A helical minibinder against an MpsC domain protein

An aspartate projects from a β-strand of the target, placing a negative charge beside a patch of tyrosine, threonine and leucine side chains. The target is a Na+-translocating membrane potential-generating system MpsC domain-containing protein from Lactobacillales, and its partner here is a 75-residue minibinder. All structures and binding effects below come from computation rather than experiment.

Target sequence, possibly a single domain: MREYAKVNRIVSEFMNLFDEYNINKYQMDLCIATDKQSTSVIKFDGKKADLPQSFIDQLDDLNARRQPEIEYYYEDLLGIRNDTFNTEILAAAIDYVTFDVTETGFLIYIERVYH

Starting binder: MTADEILDYGIEVLALIENDEYFKYEARQLSGMMNFLDLVKDDEYEGTREKAKAKLEAVIAKTLVTIEEKEAARN

Structure prediction before any mutation:
């Protein structure tokens, strides 16, 4: 699968998360890596009051180590629509995530290295 | 410490491990947190910047502990 398509599926998973929490207003900045060893950067800046602790807990679960052999196994599942955000599949595909959630919104920062 | 001072310290710590595959995960975590602080230090995200400074300080401290522990384990 092309790197662009993998990043696209990662974005789709975060959009599923936003749908789950009724987050309908956000901006995305996206820089997709074009060469091996370069880094894709995904930034979400969104507006939503009173996000619950479960939203924070799901983002916290994304700090698992990236494992290319497990990523390969999950590749066909990444970005597939379902009723729940799947942190295990997504965590296998990303290299770094951090975030801040406030009373009025959130900022999420994601990195993925092109291997 | 200012954001710039914390980032400078992070650079020193990252230099200890950035070329060592044994510490690839730790280097990624430290570098990513440094990139996030750099993103928010000059923006009007004052509350986020203060949290990011604290997070980076914690990541640096954890990284130094992990360096000591993993070096002892491989020697």
């Amino acid at each position: 699968m092309r790197e662009y398509a993998k990043v696209n599926r990662i974005v789709s998973e975060f959009m599923n998360l936003f749908d789950e929490y009724n987050i309908n207003k956000y901006q995305m900045d996206l820089c997709i890596a074009t060469d091996k060893q370069s880094t894709s950067v995904i930034k979400f800046d969104g507006k939503k009051a009173d996000l619950p602790q479960s939203f924070i807990d799901q983002l916290d679960d994304l700090n698992a180590r990236r494992q290319p052999e497990i990523e390969y196994y999950y590749e066909d599942l990444l970005g597939i629509r379902n009723d729940t955000f799947n942190t295990e599949i997504l965590a296998a595909a990303i290299d770094y995530v951090t975030f801040d959630v406030t009373e009025t919104g959130f900022l999420i920062y994601i990195e993925r290295v092109y291997h | 410490m200012t954001a710039d001072e914390i980032l400078d310290y992070g650079i020193e710590v990252l230099a200890l491990i950035e070329n060592d595959e044994y510490f690839k995960y730790e280097a990624r975590q430290l570098s990513g947190m440094m990139n996030f602080l750099d993103l928010v230090k000059d923006d009007e995200y004052e509350g986020t910047r203060e949290k990011a400074k604290a997070k980076l300080e914690a990541v640096i401290a954890k990284t130094l502990v992990t360096i000591e522990e993993k070096e002892a384990a491989r020697n």

At the outset, the binder's second helix lies across the target's strands around Tyr96 and Tyr109, while its third helix meets the aspartate, Asp100. Each step makes one or two swaps in the working design, the best binder so far, and is judged against it.

Step 1 combines Y45K with K51L and is predicted to weaken binding greatly. The binder's loop residue Tyr45 hydrogen-bonds to target Asp45, and Lys51, on the third helix, forms a salt bridge with target Asp100. The variant has no reliable placement on the target. Leucine cannot pair with a carboxylate, but either swap could be responsible.

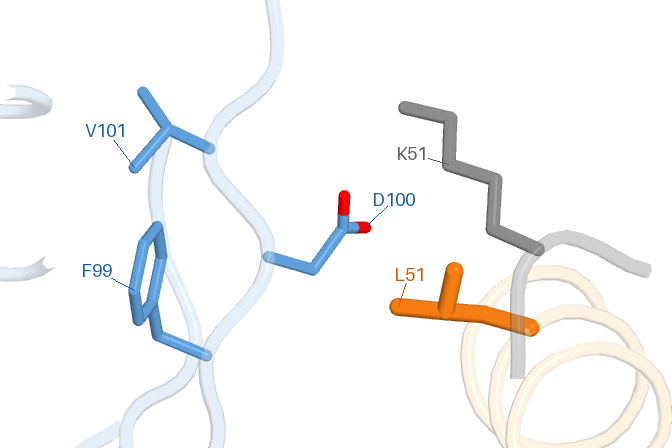
K51L near target Phe99, Asp100 and Val101, with the old side chain gray, the new one orange and the target's residues blue. Throughout, dashed lines are the polar contacts of just the one model drawn; the text follows the consensus of the predictions, so the two can differ.

Step 2, K51H alone, scores far below the working design. The salt bridge to target Asp100 gives way to an uncertain binding arrangement. Histidine is shorter than lysine and mostly uncharged at neutral pH, so it probably lacks both the reach and the charge for this partner.

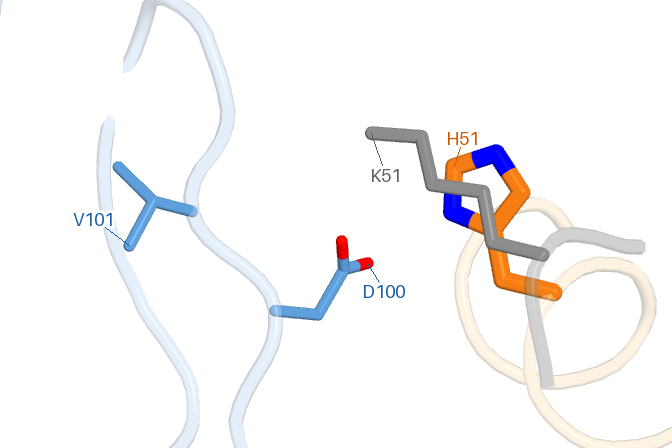
K51H beside target Asp100 and Val101.

In step 3, F36R is strongly disfavored by the calculation. Phe36, on the binder's second helix, rests against target Thr98, Leu107 and Tyr109, whereas the arginine variant cannot be docked with confidence. A charged group is likely a poor substitute for an aromatic ring on this largely nonpolar patch.

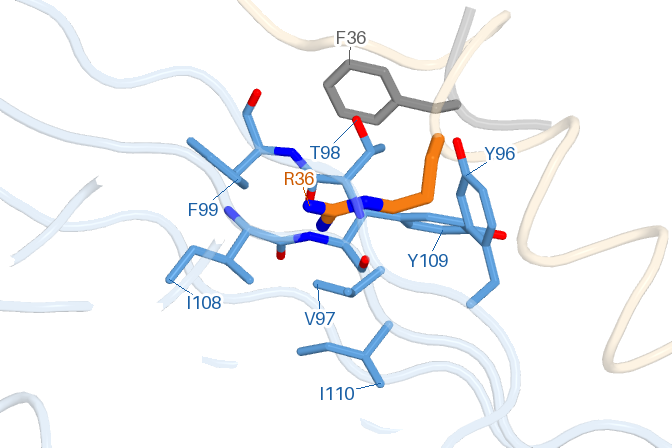
F36R, laid onto the earlier design's pose, with target Tyr96, Thr98 and Tyr109.

G32R, in step 4, is expected to hurt badly. The binder's Gly32, a helical turn from Phe36, only grazes target Tyr96, Tyr109 and Glu111. Arginine might seem a partner for that glutamate, yet no dependable complex emerges. The helix may pass too close to the strands to admit a long side chain.

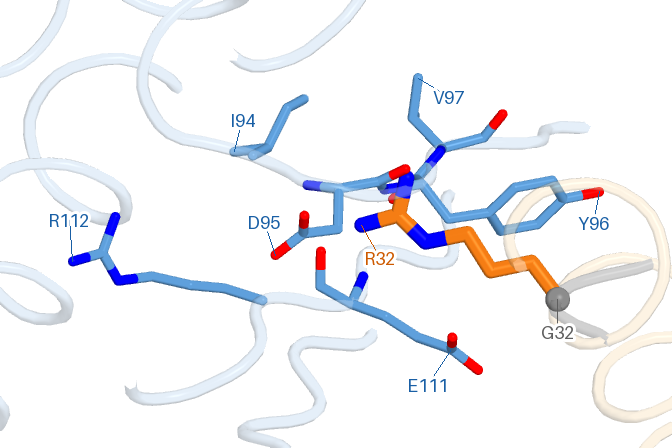
G32R, overlaid on the earlier pose, near target Asp95, Tyr96 and Glu111.

Step 5 pairs Y25D with T48N and scores far below the working design. On the second helix, Tyr25 leans on target Arg65; on the third, Thr48 touches and hydrogen-bonds to target Asp100. Both replacements could in principle make polar contacts with those partners, but the modelled complex is too uncertain to show any, and the two effects cannot be separated.

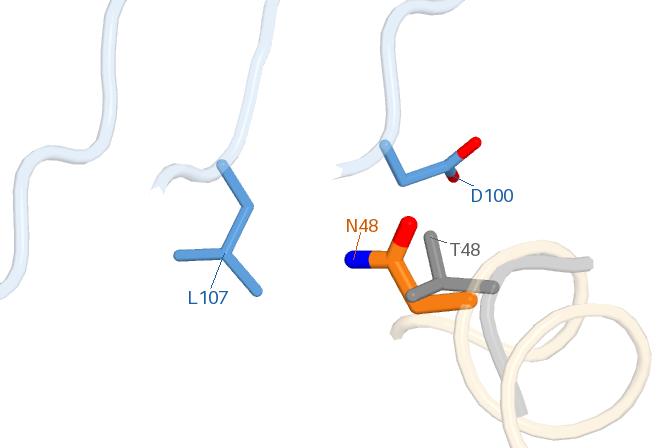
T48N, superimposed on the earlier pose, with target Asp100 and Leu107.

With M33R, step 6 is predicted to weaken binding sharply. Met33, on the second helix, makes a backbone hydrogen bond to target Tyr96, and the variant has no trustworthy pose. Arginine has the same backbone, so that contact alone does not explain the loss.

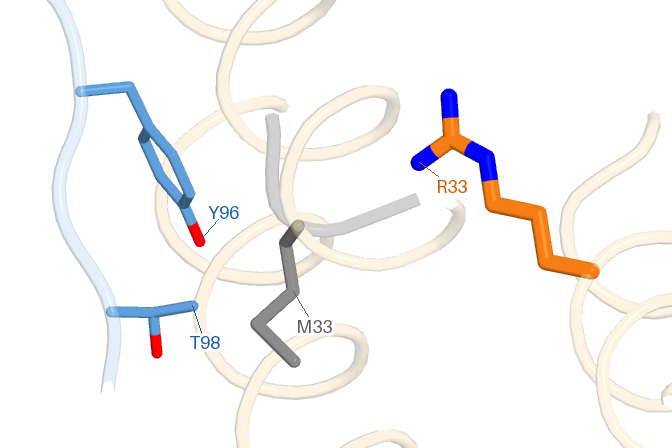
M33R, laid onto the earlier pose, beside target Tyr96 and Thr98.

Step 7 brings M33L and Y45M, a pair heavily disfavored by the calculation. With the binder's position now uncertain, neither the bond to target Tyr96 nor that to target Asp45 can be confirmed. Methionine lacks tyrosine's hydroxyl, and branched leucine may fit differently from flexible methionine; either could matter. The starting binder remains the working design.

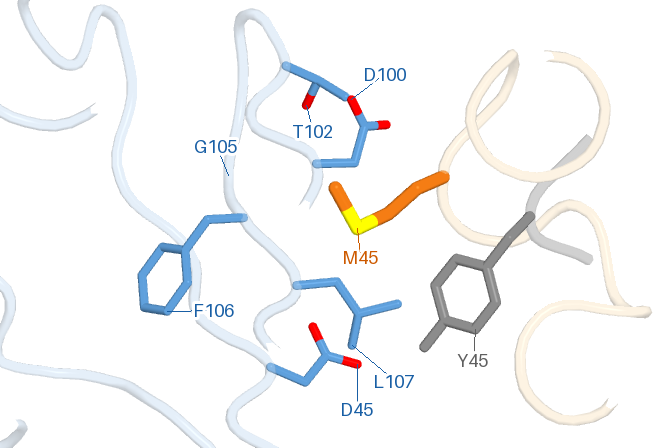
Y45M among target Asp45, Asp100, Thr102 and Leu107.

Step 8 brings Y25E and Q29D, which together are predicted to strengthen binding. Previously, binder Tyr25 lies against target Arg65 and binder Gln29 against target Tyr96. Now Glu25 and Asp29, a turn apart on the second helix, each form a salt bridge with Arg65, and Glu25 also keeps the packing. Charge complementarity plausibly explains the gain, although neither swap can be credited alone. Both enter the working design.

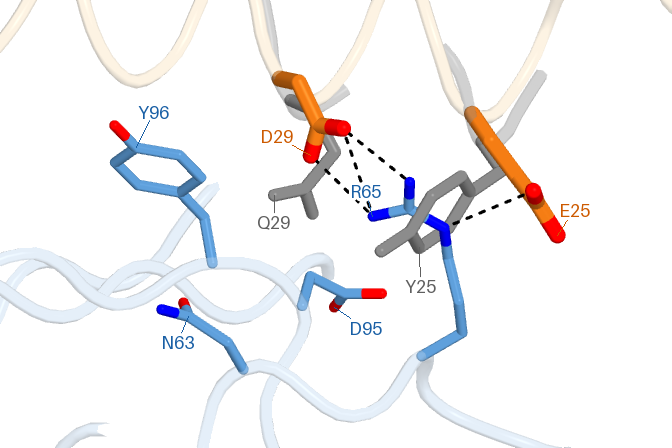
Q29D and Y25E with target Asn63, Arg65, Asp95 and Tyr96.

In step 9, R28Q with D29E is expected to hurt greatly. Arg28 of the second helix, paired with target Glu111 at the outset, now bridges to target Asp95 in the working design. Gln28 still touches Asp95 but has no charge to offer, while Glu29 loses the bridge to target Arg65 and merely brushes Tyr96. Binder Leu39 also loses contact with target Tyr109. The missing ion pairs are the likely cause, and keeping a negative charge at position 29 does not by itself preserve its bridge.

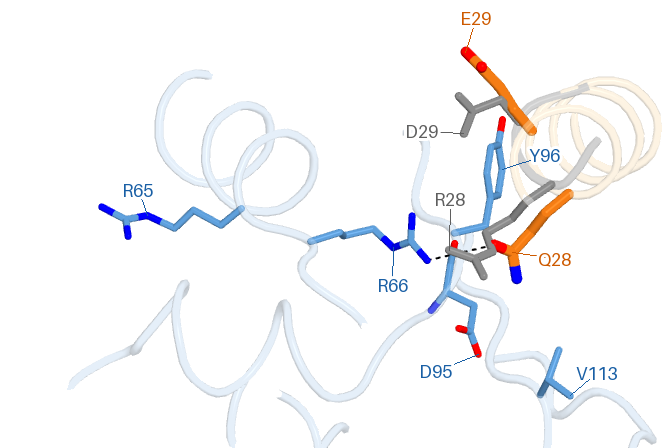
R28Q and D29E near target Arg65, Asp95 and Tyr96.

Step 10, F36M, scores far below the working design. In place of the ring's contacts with target Thr98, Leu107 and Tyr109, there is no convincing bound arrangement. Since nonpolar methionine fares poorly just as arginine does, the patch appears to need the broad, flat shape of a ring as well as a hydrophobic surface.

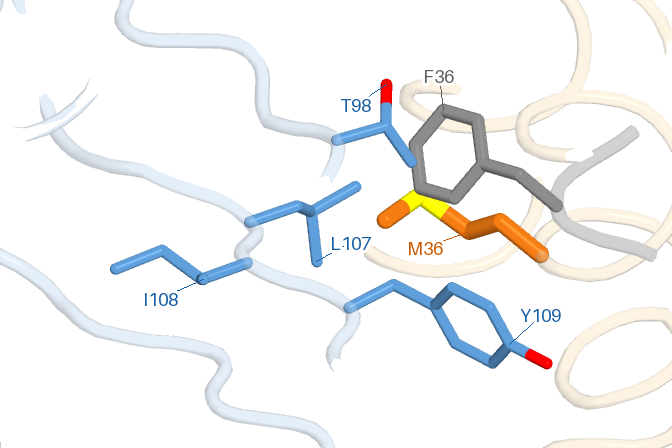
F36M against target Thr98, Leu107 and Tyr109.

K51R, in step 11, is favored by the calculation. Arginine keeps the salt bridge to target Asp100, though without lysine's additional packing. Its flat guanidinium group can meet both oxygens of a carboxylate, which may make a better ion pair. This fits the losses with histidine and, less directly, leucine. Arg51 is carried forward.

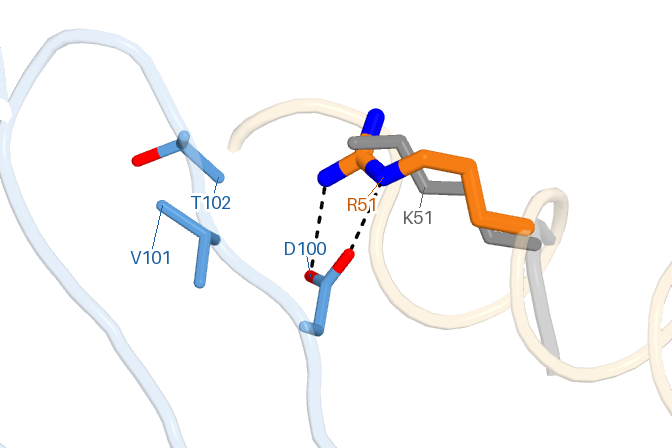
K51R beside target Asp100, Val101 and Thr102.

Step 12 makes the swap I11G and leaves predicted binding about the same. Position 11 belongs to the binder's first helix, and neither isoleucine nor glycine there has any lasting contact with the target, which is consistent with the neutral result. The working design keeps Ile11.

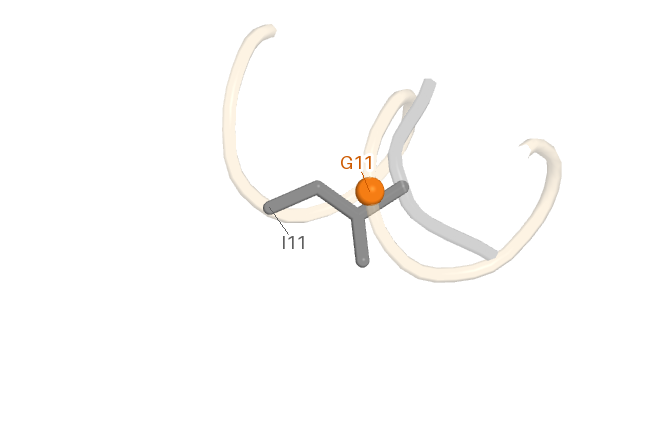
I11G, with no target residue close enough to be drawn.

In step 13, G32V and E46Q are predicted to weaken binding severely. Glu46, in a binder loop, hydrogen-bonds to target Thr102 and Thr104 and rests on the former; the variant cannot be placed reliably. Neutral glutamine may accept those bonds less well, and valine may crowd the spot where Gly32 approaches the strands. The step does not distinguish these possibilities.

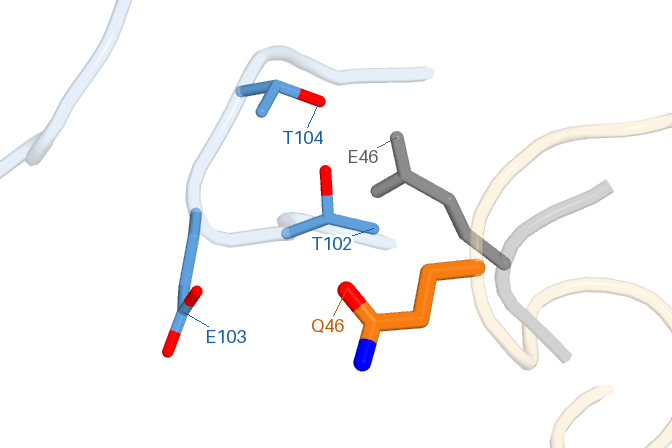
E46Q with target Thr102, Glu103 and Thr104.

Step 14, D43N, is expected to help. The binder's loop residue Asp43 has no persistent target contact, and Asn43 only lightly touches target Leu107, while binder Leu39 loses its packing against target Tyr109. These contacts do little to explain the gain, although removing a charge near a nonpolar side chain might ease association. Asn43 joins the working design.

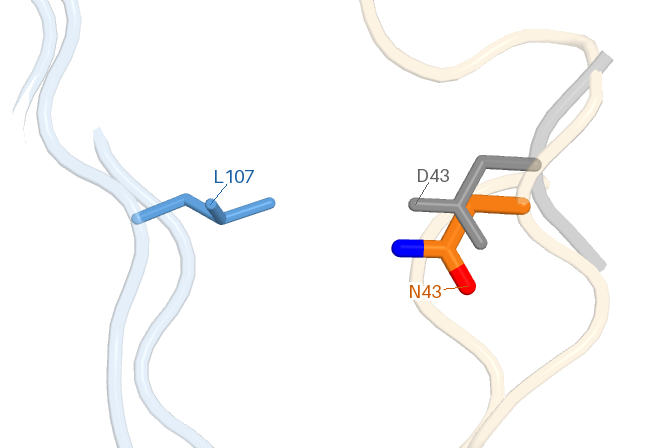
D43N near target Leu107.

Step 15 combines E25V with E46Y and is strongly disfavored by the calculation. By now binder Glu25 no longer holds a steady contact, whereas Glu46 both packs against and hydrogen-bonds to target Thr102 and Thr104. The variant yields no credible complex. Putting a bulky ring in place of the engaged carboxylate is the more obvious suspect, but position 46 is not tested alone.

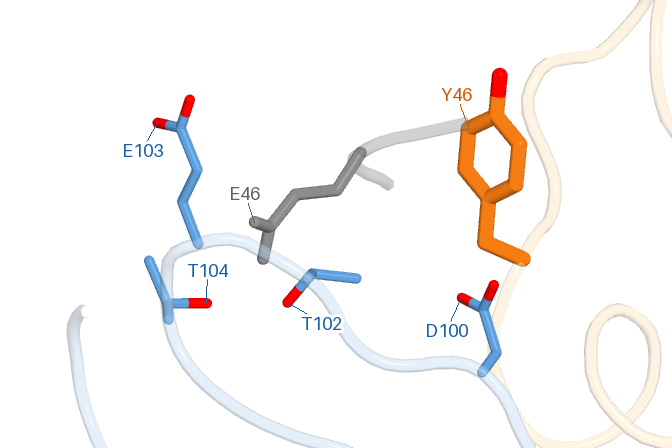
E46Y, overlaid on the earlier pose, with target Asp100, Thr102, Glu103 and Thr104.

G32Y and L39Q, in step 16, score far below the working design. Along the second helix, Gly32 skims target Tyr96, Tyr109 and Glu111, and Leu39 lies against target Lys43; after the swaps, the binder's placement is unresolved. Every larger residue tried at position 32 accompanies a large loss, which suggests crowding, although losing leucine's nonpolar contact could contribute here.

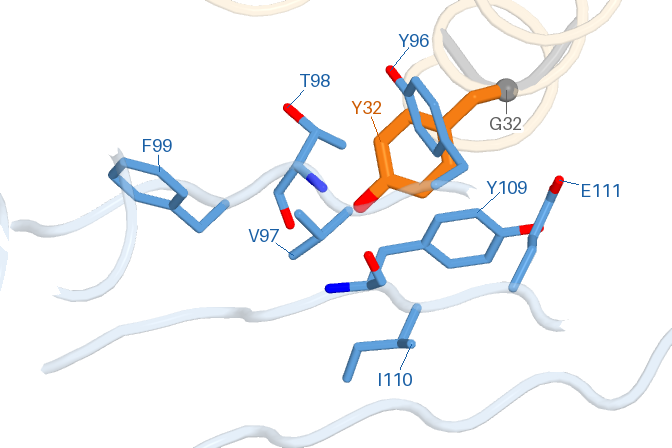
G32Y, superimposed on the earlier pose, among target Tyr96, Thr98, Tyr109 and Glu111.

The best design of the series is the one from step 14. It carries Y25E, Q29D, D43N and K51R, and scores far above the starting binder.

Final binder: MTADEILDYGIEVLALIENDEYFKEEARDLSGMMNFLDLVKDNEYEGTRERAKAKLEAVIAKTLVTIEEKEAARN

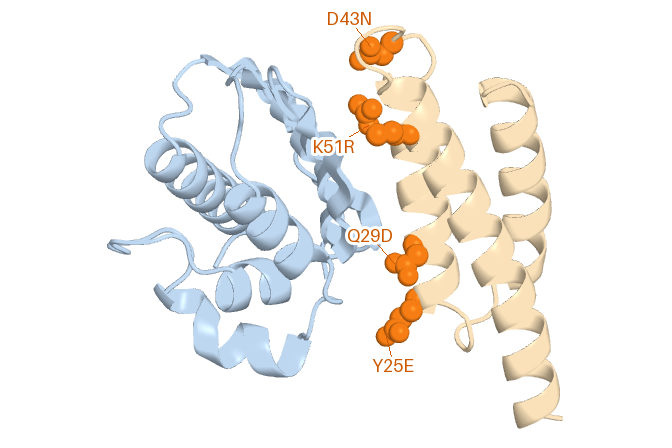
The whole final complex, with the target pale blue, the binder pale orange and the side chains that differ from the start as orange spheres.

The predictions favor a binder whose second helix lies close along the target's strands, with glycine at position 32 and an aromatic Phe36 against target Thr98 and Tyr109. They also favor keeping Met33, whose backbone bonds to target Tyr96. Binder Asn35, never varied, packs against target Tyr109 and bonds to Glu111, and binder Leu39 rests on target Lys43.

Around this center, the predictions favor matched polar partners. Target Asp100 is best served by a long, positive side chain at position 51, arginine above lysine, alongside a hydrogen bond from Thr48. Binder Arg28 pairs with target Asp95, Glu46 bonds to target Thr102 and Thr104, and Lys55 reaches the backbone of target Phe99. Neutral asparagine is preferred to aspartate at binder position 43. Glu25 and Asp29 are favored as a pair, although their bridges to target Arg65 are not among the final model's steady contacts.

The clearest things to avoid are added bulk at position 32, arginine at 33, loss of the ring at 36 and loss of the positive charge at 51. Replacing the binder's Arg28, Leu39, Tyr45, Glu46 or Thr48 also looks risky in the calculations, though that evidence comes only from paired swaps.